# Fitting an antibody to the mixed charges of a CRIM domain

How does one antibody accommodate an acidic patch, a basic patch and the exposed proline and tyrosine rings nearby? That is the problem posed by this site on the CRIM domain of Drosophila melanogaster stress-activated map kinase-interacting protein 1.

The target sequence: QSQLTEQLAKSPKQAQNRFIEFARFDGTSQVGMQTKRINVFLNMLPEPDRNYPLKICVVATAKIQEVIGFVCYRTSLQYPDVPLKSLQHYALYMTEDNDDMEDFPPLDNREPCSKFGFSQLTLAER

The starting antibody Fv: VH: QVQLVQSGAEVKKPGASVKVSCKAFGYTFTSYLIHWVRQAPGQGLEWVGWIYPKNGEARYAQKFQGRVTMTRDTSISTAYMELSRLRSDDTAVYYCARFYPRGIEAFDSWGQGTMVTVSS VL: DIQMTQSPSSVSASVGDRVTIACQASQYIFDSLNWYQQRPGKAPQLLIYKASTLHSGVPSRFSGSGSGTDFTLTINSLQPEDFATYYCQQSLELLTTFGGGTKLEIK

Co-folded model of the target and the binder:
Amino acid sequence: QSQLTEQLAKSPKQAQNRFIEFARFDGTSQVGMQTKRINVFLNMLPEPDRNYPLKICVVATAKIQEVIGFVCYRTSLQYPDVPLKSLQHYALYMTEDNDDMEDFPPLDNREPCSKFGFSQLTLAER
Amino acid sequence: QVQLVQSGAEVKKPGASVKVSCKAFGYTFTSYLIHWVRQAPGQGLEWVGWIYPKNGEARYAQKFQGRVTMTRDTSISTAYMELSRLRSDDTAVYYCARFYPRGIEAFDSWGQGTMVTVSS
Amino acid sequence: DIQMTQSPSSVSASVGDRVTIACQASQYIFDSLNWYQQRPGKAPQLLIYKASTLHSGVPSRFSGSGSGTDFTLTINSLQPEDFATYYCQQSLELLTTFGGGTKLEIK
Repeated sequence: QSQLTEQLAKSPKQAQNRFIEFARFDGTSQVGMQTKRINVFLNMLPEPDRNYPLKICVVATAKIQEVIGFVCYRTSLQYPDVPLKSLQHYALYMTEDNDDMEDFPPLDNREPCSKFGFSQLTLAER
Repeated sequence: QVQLVQSGAEVKKPGASVKVSCKAFGYTFTSYLIHWVRQAPGQGLEWVGWIYPKNGEARYAQKFQGRVTMTRDTSISTAYMELSRLRSDDTAVYYCARFYPRGIEAFDSWGQGTMVTVSS
Repeated sequence: DIQMTQSPSSVSASVGDRVTIACQASQYIFDSLNWYQQRPGKAPQLLIYKASTLHSGVPSRFSGSGSGTDFTLTINSLQPEDFATYYCQQSLELLTTFGGGTKLEIK
């Protein structure tokens, strides 16, 4: 039994299904639509999980706020015992190969993800 | 140079346990997952599980749940895999491998393998 | 679990031939597919990661392609040292899985 599994078993299960409305932004089976592939590091996860990206494909017209919702949805499926806050508590940040991601401003929630050329992001609390 | 050096071959009877070691050289042992992969004679590669040496967190393939335990000793940069209640079909070469995260996400270094033979 | 299906299970070929090996994932894995070479009696070695990127020191006659669910390893102008077994592996999840392997034998 791992320490992560025990810690997760004690956490409230508040993330399950509360993000289901964002599932519609999944781009993996979309035919004829522009999509964007993004690697998202989940800063709220304990190690080692936070060091490995959640890989997503979203419809290109999704706004950053909708991408955050979709990431929370996917996180709730893969890590069902991790307590997630409501989505306004999170932001997406550019990810670099170093520790200075938090030196960048968060992406503007109102913009479509297609506006940005990056493919690696970090989801973190504001 | 990154190197993983494993303990020597083992011969065991059914019902016994075996503990294989994997000593790491040339990198920060605590920063990388160590996976264990086995290969029965003439067969393909089968994933057993991983351990994160920094905190000891481990995950196992469902087939091995309840029979495998992965541990480590960070003071000597060594990972261990213990498999209990051995059966003849556990006869295999057991490899440790370092999982290189960000950018590669693959097993970039492998130990030389440890042959474990289970026979009555 | 993500199932990885490799084909063919074996292939006979001559030095100088072009060989293609296929790998199929049971679900979408993006480009999270790696290829390993295992020579007889040796540990596997990384050849290709992220579907198409050659690992350091791997000769350019090796190439990988594909994304999503269907992937291919190609060896152009086969050399004697290439007779080995090849495995694909999904690394989308840390609970990783391997294909069944493809044994490449000299004709």

All structures and outcomes here are computed predictions, with nothing measured at the bench. Antibody residues carry HC (heavy chain) or LC (light chain), and numbering runs sequentially along each chain.

Initially, the heavy chain covers target E47, P48, D49 and Y52, while the light chain mainly faces target T28, R37 and K55 through C57. Each variant is compared with the best design so far, called the parent sequence.

## 1. Is the variant with HC L33W, HC K54H, LC Y28E and LC S32E a weaker or stronger partner?

Much weaker, by prediction, so the parent sequence stays. There, HC L33 rests against target P48 and Y52, HC K54 pairs with target E47, and LC Y28 and S32 hydrogen-bond to target R37 and K55, respectively. The variant has no reliable pose, leaving the cause unresolved.

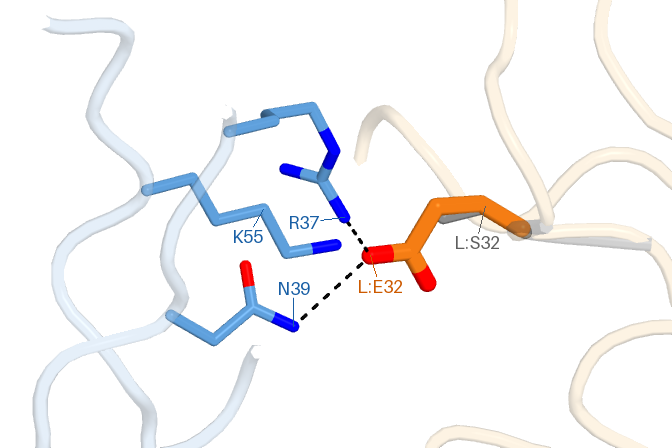
LC S32E near target R37, N39 and K55, with the old binder laid onto the new pose (old side chain gray, new orange, target blue). In every panel, a dashed line is a polar contact in that particular model; the description keeps to bonds found in a majority of the models.

## 2. Does binding survive HC L33I, HC N55S, HC R102K and LC S32D intact?

No, predicted binding weakens sharply, and the variant is dropped. HC N55 normally hydrogen-bonds to the backbone of target E47, and HC R102 meets target F41 and D97. Even conservative replacements alter reach and shape, but the new arrangement is too uncertain to interpret.

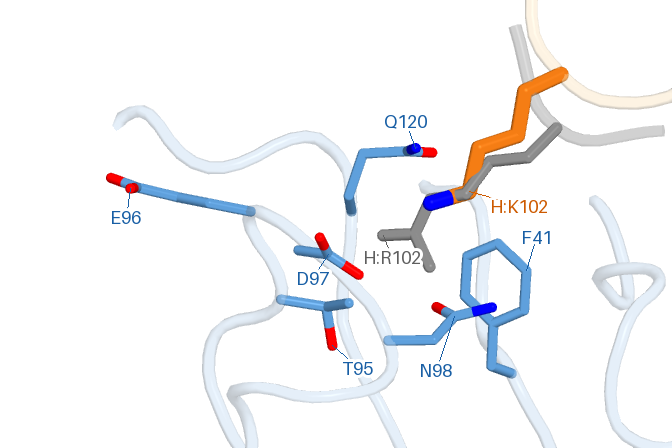
HC R102K with target F41, D97 and their neighbors.

## 3. Might HC R102K, HC G103R, LC E93Q and LC L95P be expected to make binding poorer?

Yes, far poorer binding is expected, and none is kept. Of the original residues, only HC R102 steadily touches the target. Losing a flexible glycine or adding a rigid proline could distort the binding loops, though no dependable pose supports that inference.

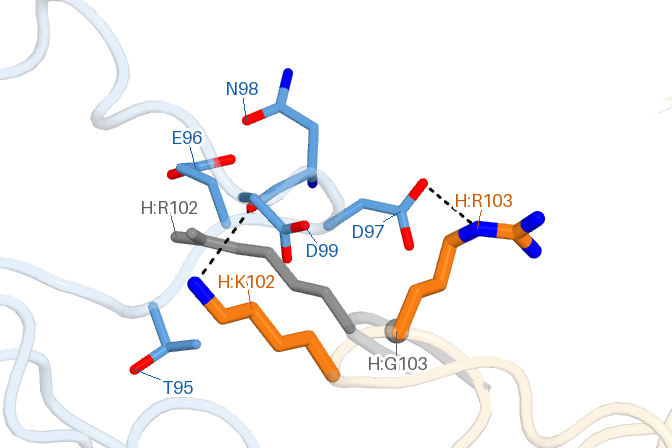
HC R102K and G103R near target T95 through D99, with the old binder laid onto the new pose.

## 4. Is the HC R102W, LC Y28K variant a weaker or stronger partner?

Far weaker in the model, so it is set aside. Tryptophan cannot reproduce the salt bridge from HC R102 to target D97, and LC K28 puts positive charge where tyrosine meets target R37. Either might hurt, but the variant cannot be placed with confidence.

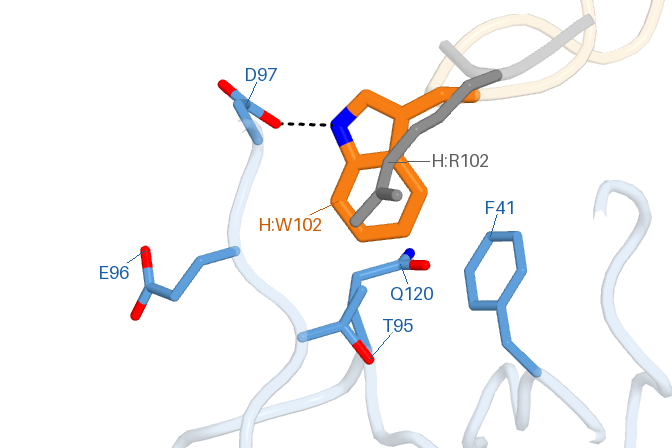
HC R102W with target F41, D97 and Q120.

## 5. Does binding survive HC E57T and LC L92Y intact?

Yes, and it is predicted to improve. HC T57 lies against target P48, as the glutamate does. LC Y92 retains leucine's packing against target K55 and adds hydrogen bonds to that residue's backbone and to target R74, which a leucine side chain cannot make. Neither replacement is tested alone here, and both enter the parent sequence.

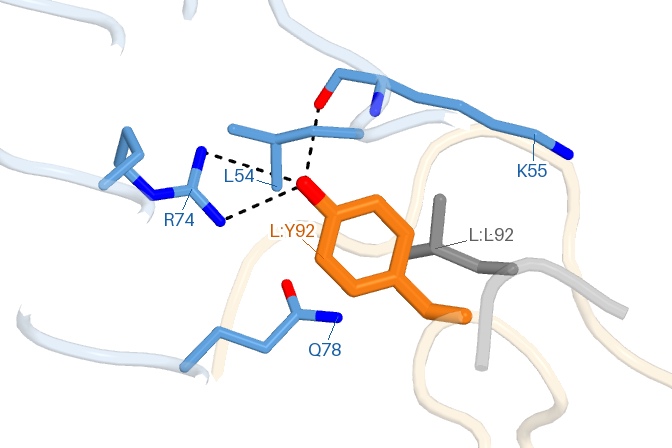
LC L92Y among target L54, K55, R74 and Q78.

## 6. Might the LC Y28H, LC S32E variant bind more poorly?

Yes, poorer binding is expected, and the parent sequence stands. LC H28 still touches target T28 but loses the hydrogen bond to target R37. LC E32 trades serine's hydrogen bond for salt bridges with target R37 and K55, while LC K50 ends up near the like-charged target K55. The lost bond and that repulsion may outweigh the new pairings.

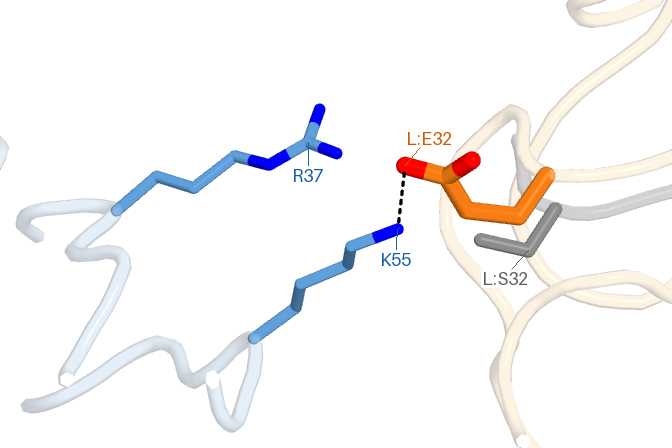
LC S32E beside target R37 and K55.

## 7. Is the HC P101S, LC E93T variant a weaker or stronger partner?

Stronger, the prediction suggests, and both replacements carry forward. LC T93 keeps glutamate's contact with target Q78. Target Y52 loses its packing with HC positions 101 and 33, but gains packing with HC E105 and a backbone hydrogen bond with LC S91. Removing proline may let the loops settle differently around that ring.

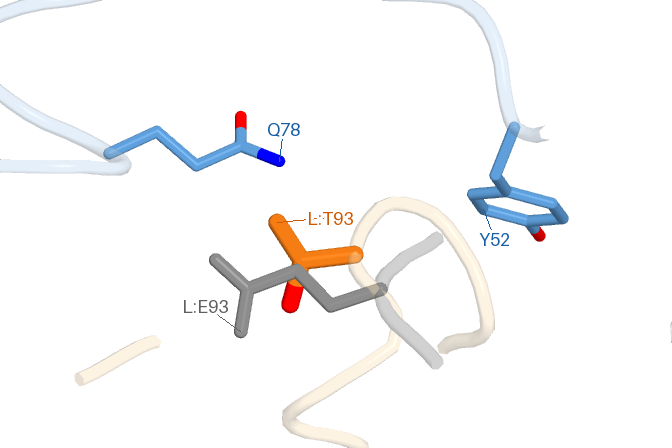
LC E93T with target Y52 and Q78.

## 8. Does binding survive HC A58T, HC R102K, HC F107L and LC T53N intact?

Yes, predicted binding is about the same, so the parent sequence stays. HC R102 has no stable target contact by now, and lysine only grazes target N98. The other positions make no lasting contact before or after. HC R102K is thus tolerated in this setting.

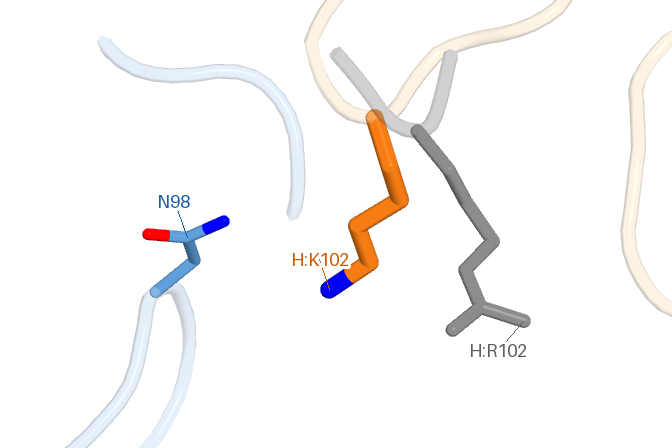
HC R102K near target N98.

## 9. Might the HC S31D, LC Y92L variant bind more poorly?

No, binding is expected to be similar, and the variant is not adopted. HC position 31 stays out of steady contact. LC L92 keeps the packing against target K55 but loses tyrosine's hydrogen bonds, while HC R102 gains a salt bridge to target D99. Those hydrogen bonds may be dispensable, or their loss may be offset.

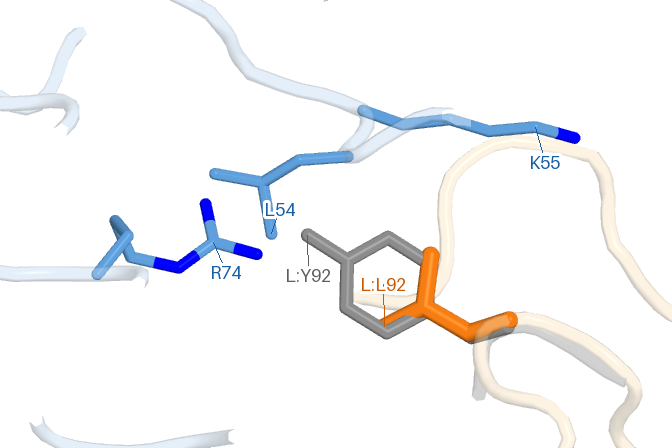
LC Y92L with target L54, K55 and R74.

## 10. Is the HC Y52L, HC R59Y variant a weaker or stronger partner?

Weaker, as modelled, and it is discarded. HC L52 still lies against target E47 and P48 but lacks tyrosine's hydrogen bond, and HC Y59 gives up the salt bridge to target D49. HC N55 and T57 also lose their contacts, suggesting a looser hold on this acidic patch.

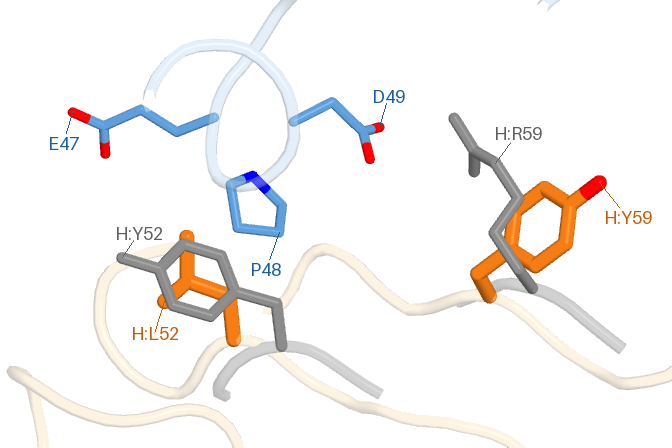
HC Y52L and R59Y around target E47, P48 and D49.

## 11. Does binding survive HC S101R and LC L95P intact?

No, computed binding falls steeply, and neither is retained. Neither original residue has a steady target contact, and the variant's pose is uncertain, so contacts offer no explanation. LC L95P also appears in variant 3, making it a suspect without isolating it.

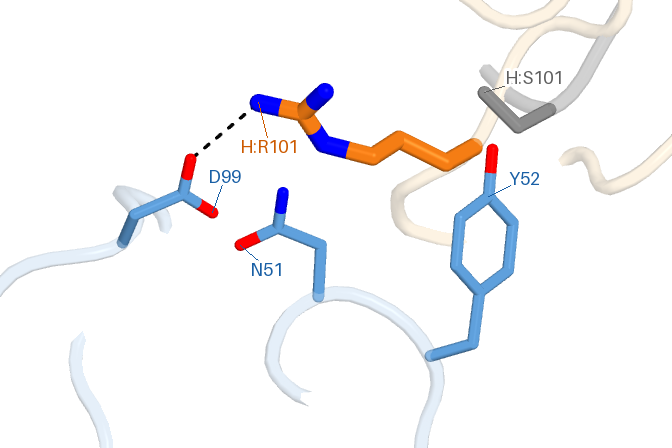
HC S101R near target N51, Y52 and D99.

## 12. Might the variant with LC Y28Q, S32W, S91W and T93L bind more poorly?

Yes, much poorer binding is expected, so the parent sequence remains. Its small LC S32 and S91 hydrogen-bond with target K55 and Y52, while LC Y28 meets target R37 and LC T93 meets target Q78. Tryptophans could crowd the serines' spaces, although no trustworthy pose shows this.

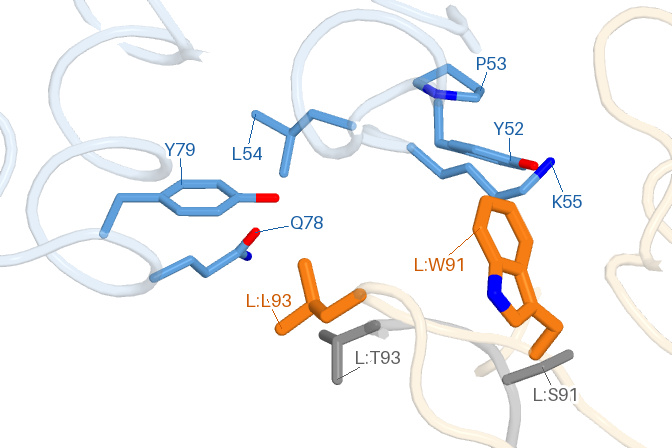
LC S91W and T93L near target Y52, K55 and Q78.

## 13. Is the HC R59H, LC F30R variant a weaker or stronger partner?

The prediction is weaker, and it goes no further. HC H59 loses the salt bridge to target D49. LC R30 gives up phenylalanine's packing against target I56 and C57, instead hydrogen-bonding to target N39 and the backbones of target I38 and I56. The pose shifts, and the added polar contacts apparently fail to cover the losses.

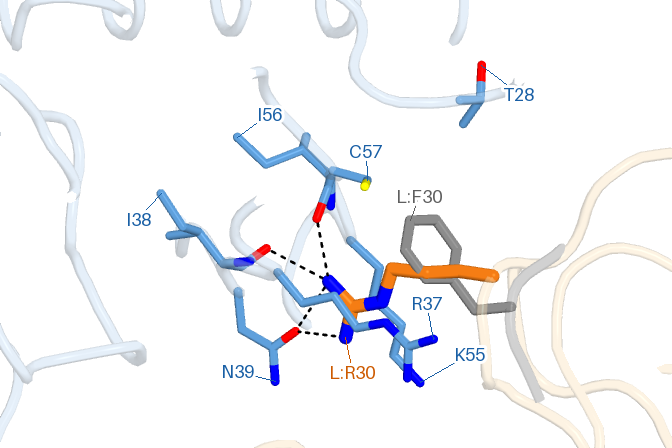
LC F30R among target R37 through N39 and K55 through C57.

## 14. Does binding survive HC Y52F, HC K54H, LC Y28D and LC L94Q intact?

No, a large loss is predicted, and the variant is dropped. The heavy-chain replacements remove a hydroxyl and a dependable positive charge that engage target E47. The light-chain ones remove a ring beside target T28 and R37 and a leucine beside target Y52. Without a credible pose, blame cannot be assigned.

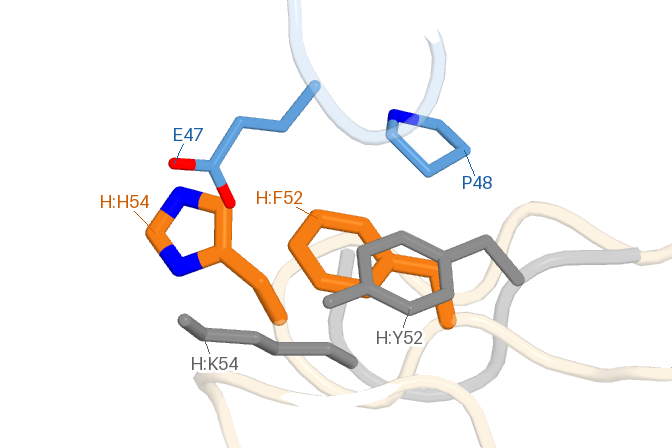
HC Y52F and K54H beside target E47 and P48.

## 15. Might the HC W50Q, LC S91F variant bind more poorly?

Yes, weaker binding is expected, leaving the parent sequence unchanged. LC F91 preserves the backbone hydrogen bond with target Y52, but HC Q50 loses tryptophan's contact with target P48. HC T57 and LC T93 also lose their packing. Aromatic faces suit proline rings, so removing the tryptophan plausibly contributes.

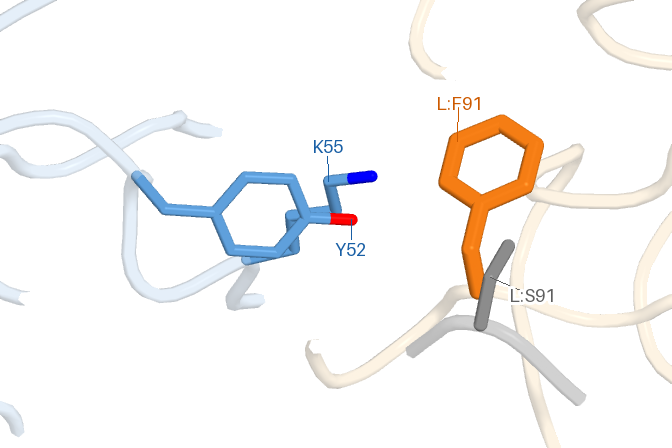
LC S91F with target Y52 and K55.

## 16. Is the variant with HC S31D, HC A58T, HC G103E and LC T53N a weaker or stronger partner?

Slightly stronger, by prediction, and it becomes the parent sequence. None of these positions steadily touches the target before or after, though HC S101 now rests against target Y52. Only HC G103E is absent from the neutral variants 8 and 9, but it is not isolated, and the contacts leave the gain largely unexplained.

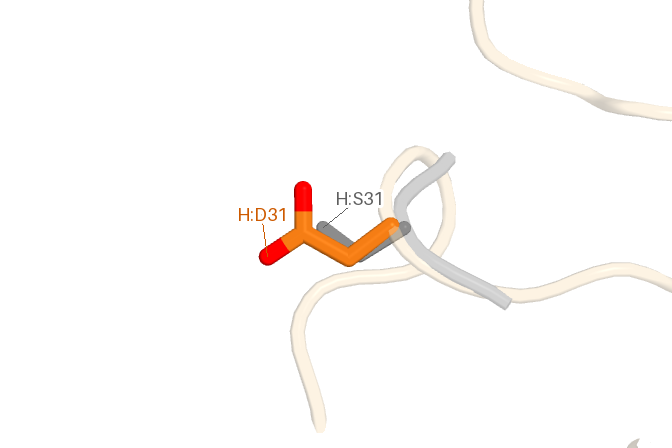
HC S31D, with no target residue close enough to draw.

## 17. Does binding survive HC E105N with LC Y28T, F30E and T93Y intact?

No, modelled binding weakens greatly, and nothing carries forward. In the parent sequence, HC E105 pairs with target K55, LC Y28 and F30 cover target R37 and its surroundings, and LC T93 touches target Q78. Losing the charge and both rings could be costly, but the new contacts cannot be reliably determined.

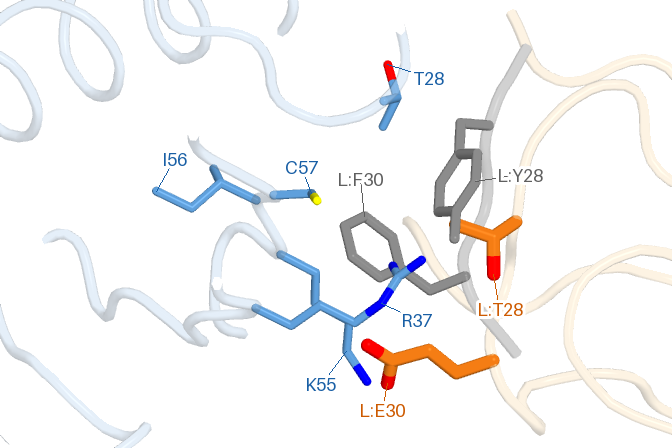
LC F30E and Y28T near target T28, R37 and K55 through C57.

## 18. Might the HC Y52W, LC Y92Q variant bind more poorly?

No, similar binding is expected, so the parent sequence holds. HC W52 keeps the packing against target E47 and P48 and adds a hydrogen bond to target E47, which the tyrosine by now lacks. LC Q92 still touches target K55 but loses tyrosine's hydrogen bonds. Elsewhere, HC R59 and LC Y28 lose polar contacts while HC R102, HC E105 and LC D31 gain some, perhaps balancing out.

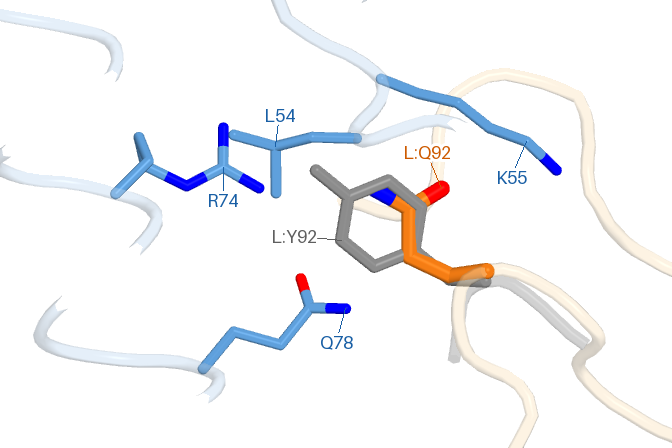
LC Y92Q among target L54, K55, R74 and Q78.

## What does this target want from a binder?

The best design is variant 16: VH: QVQLVQSGAEVKKPGASVKVSCKAFGYTFTDYLIHWVRQAPGQGLEWVGWIYPKNGTTRYAQKFQGRVTMTRDTSISTAYMELSRLRSDDTAVYYCARFYSREIEAFDSWGQGTMVTVSS VL: DIQMTQSPSSVSASVGDRVTIACQASQYIFDSLNWYQQRPGKAPQLLIYKASNLHSGVPSRFSGSGSGTDFTLTINSLQPEDFATYYCQQSYTLLTTFGGGTKLEIK

It carries HC S31D, E57T, A58T, P101S and G103E, plus LC T53N, L92Y and E93T. It is predicted to bind far better than the start, with a confidently modelled interface.

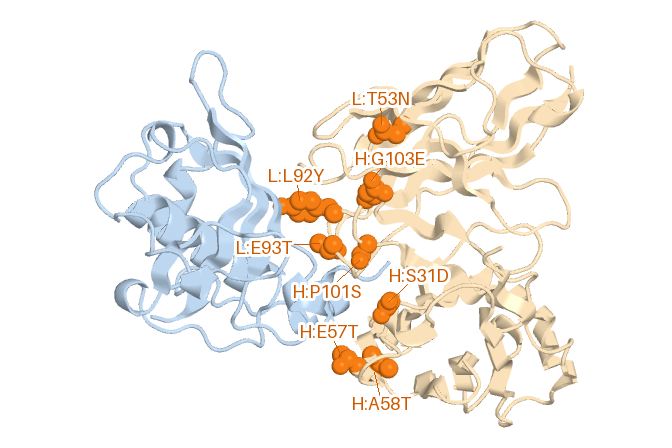
The final complex, with the target pale blue, the binder pale orange and side chains that differ from the start as orange spheres.

At the acidic patch, the predictions favor aromatic side chains at HC 50 and 52 against target P48, with positive HC K54 and R59 facing target E47 and D49. HC N55 adds a hydrogen bond to the target backbone. Target Y52 is surrounded by hydrophobic HC F99 and LC L94, along with small HC S101 and LC S91.

At the basic patch, they favor rings at LC 28 and 30, with acidic HC E105 and small, polar LC S32 meeting target K55. LC 92 is more forgiving: tyrosine, leucine and glutamine all lie against that lysine in comparable designs.

Because replacements arrive in groups, the cautions are inferences. The predictions lean against removing those rings, putting bulk at LC 32 or 91, adding acid at LC 32, or introducing proline at LC 95. Extra salt bridges and hydrogen bonds do not guarantee better predicted binding, and the variants that improve all leave the main aromatic and charged anchors in place.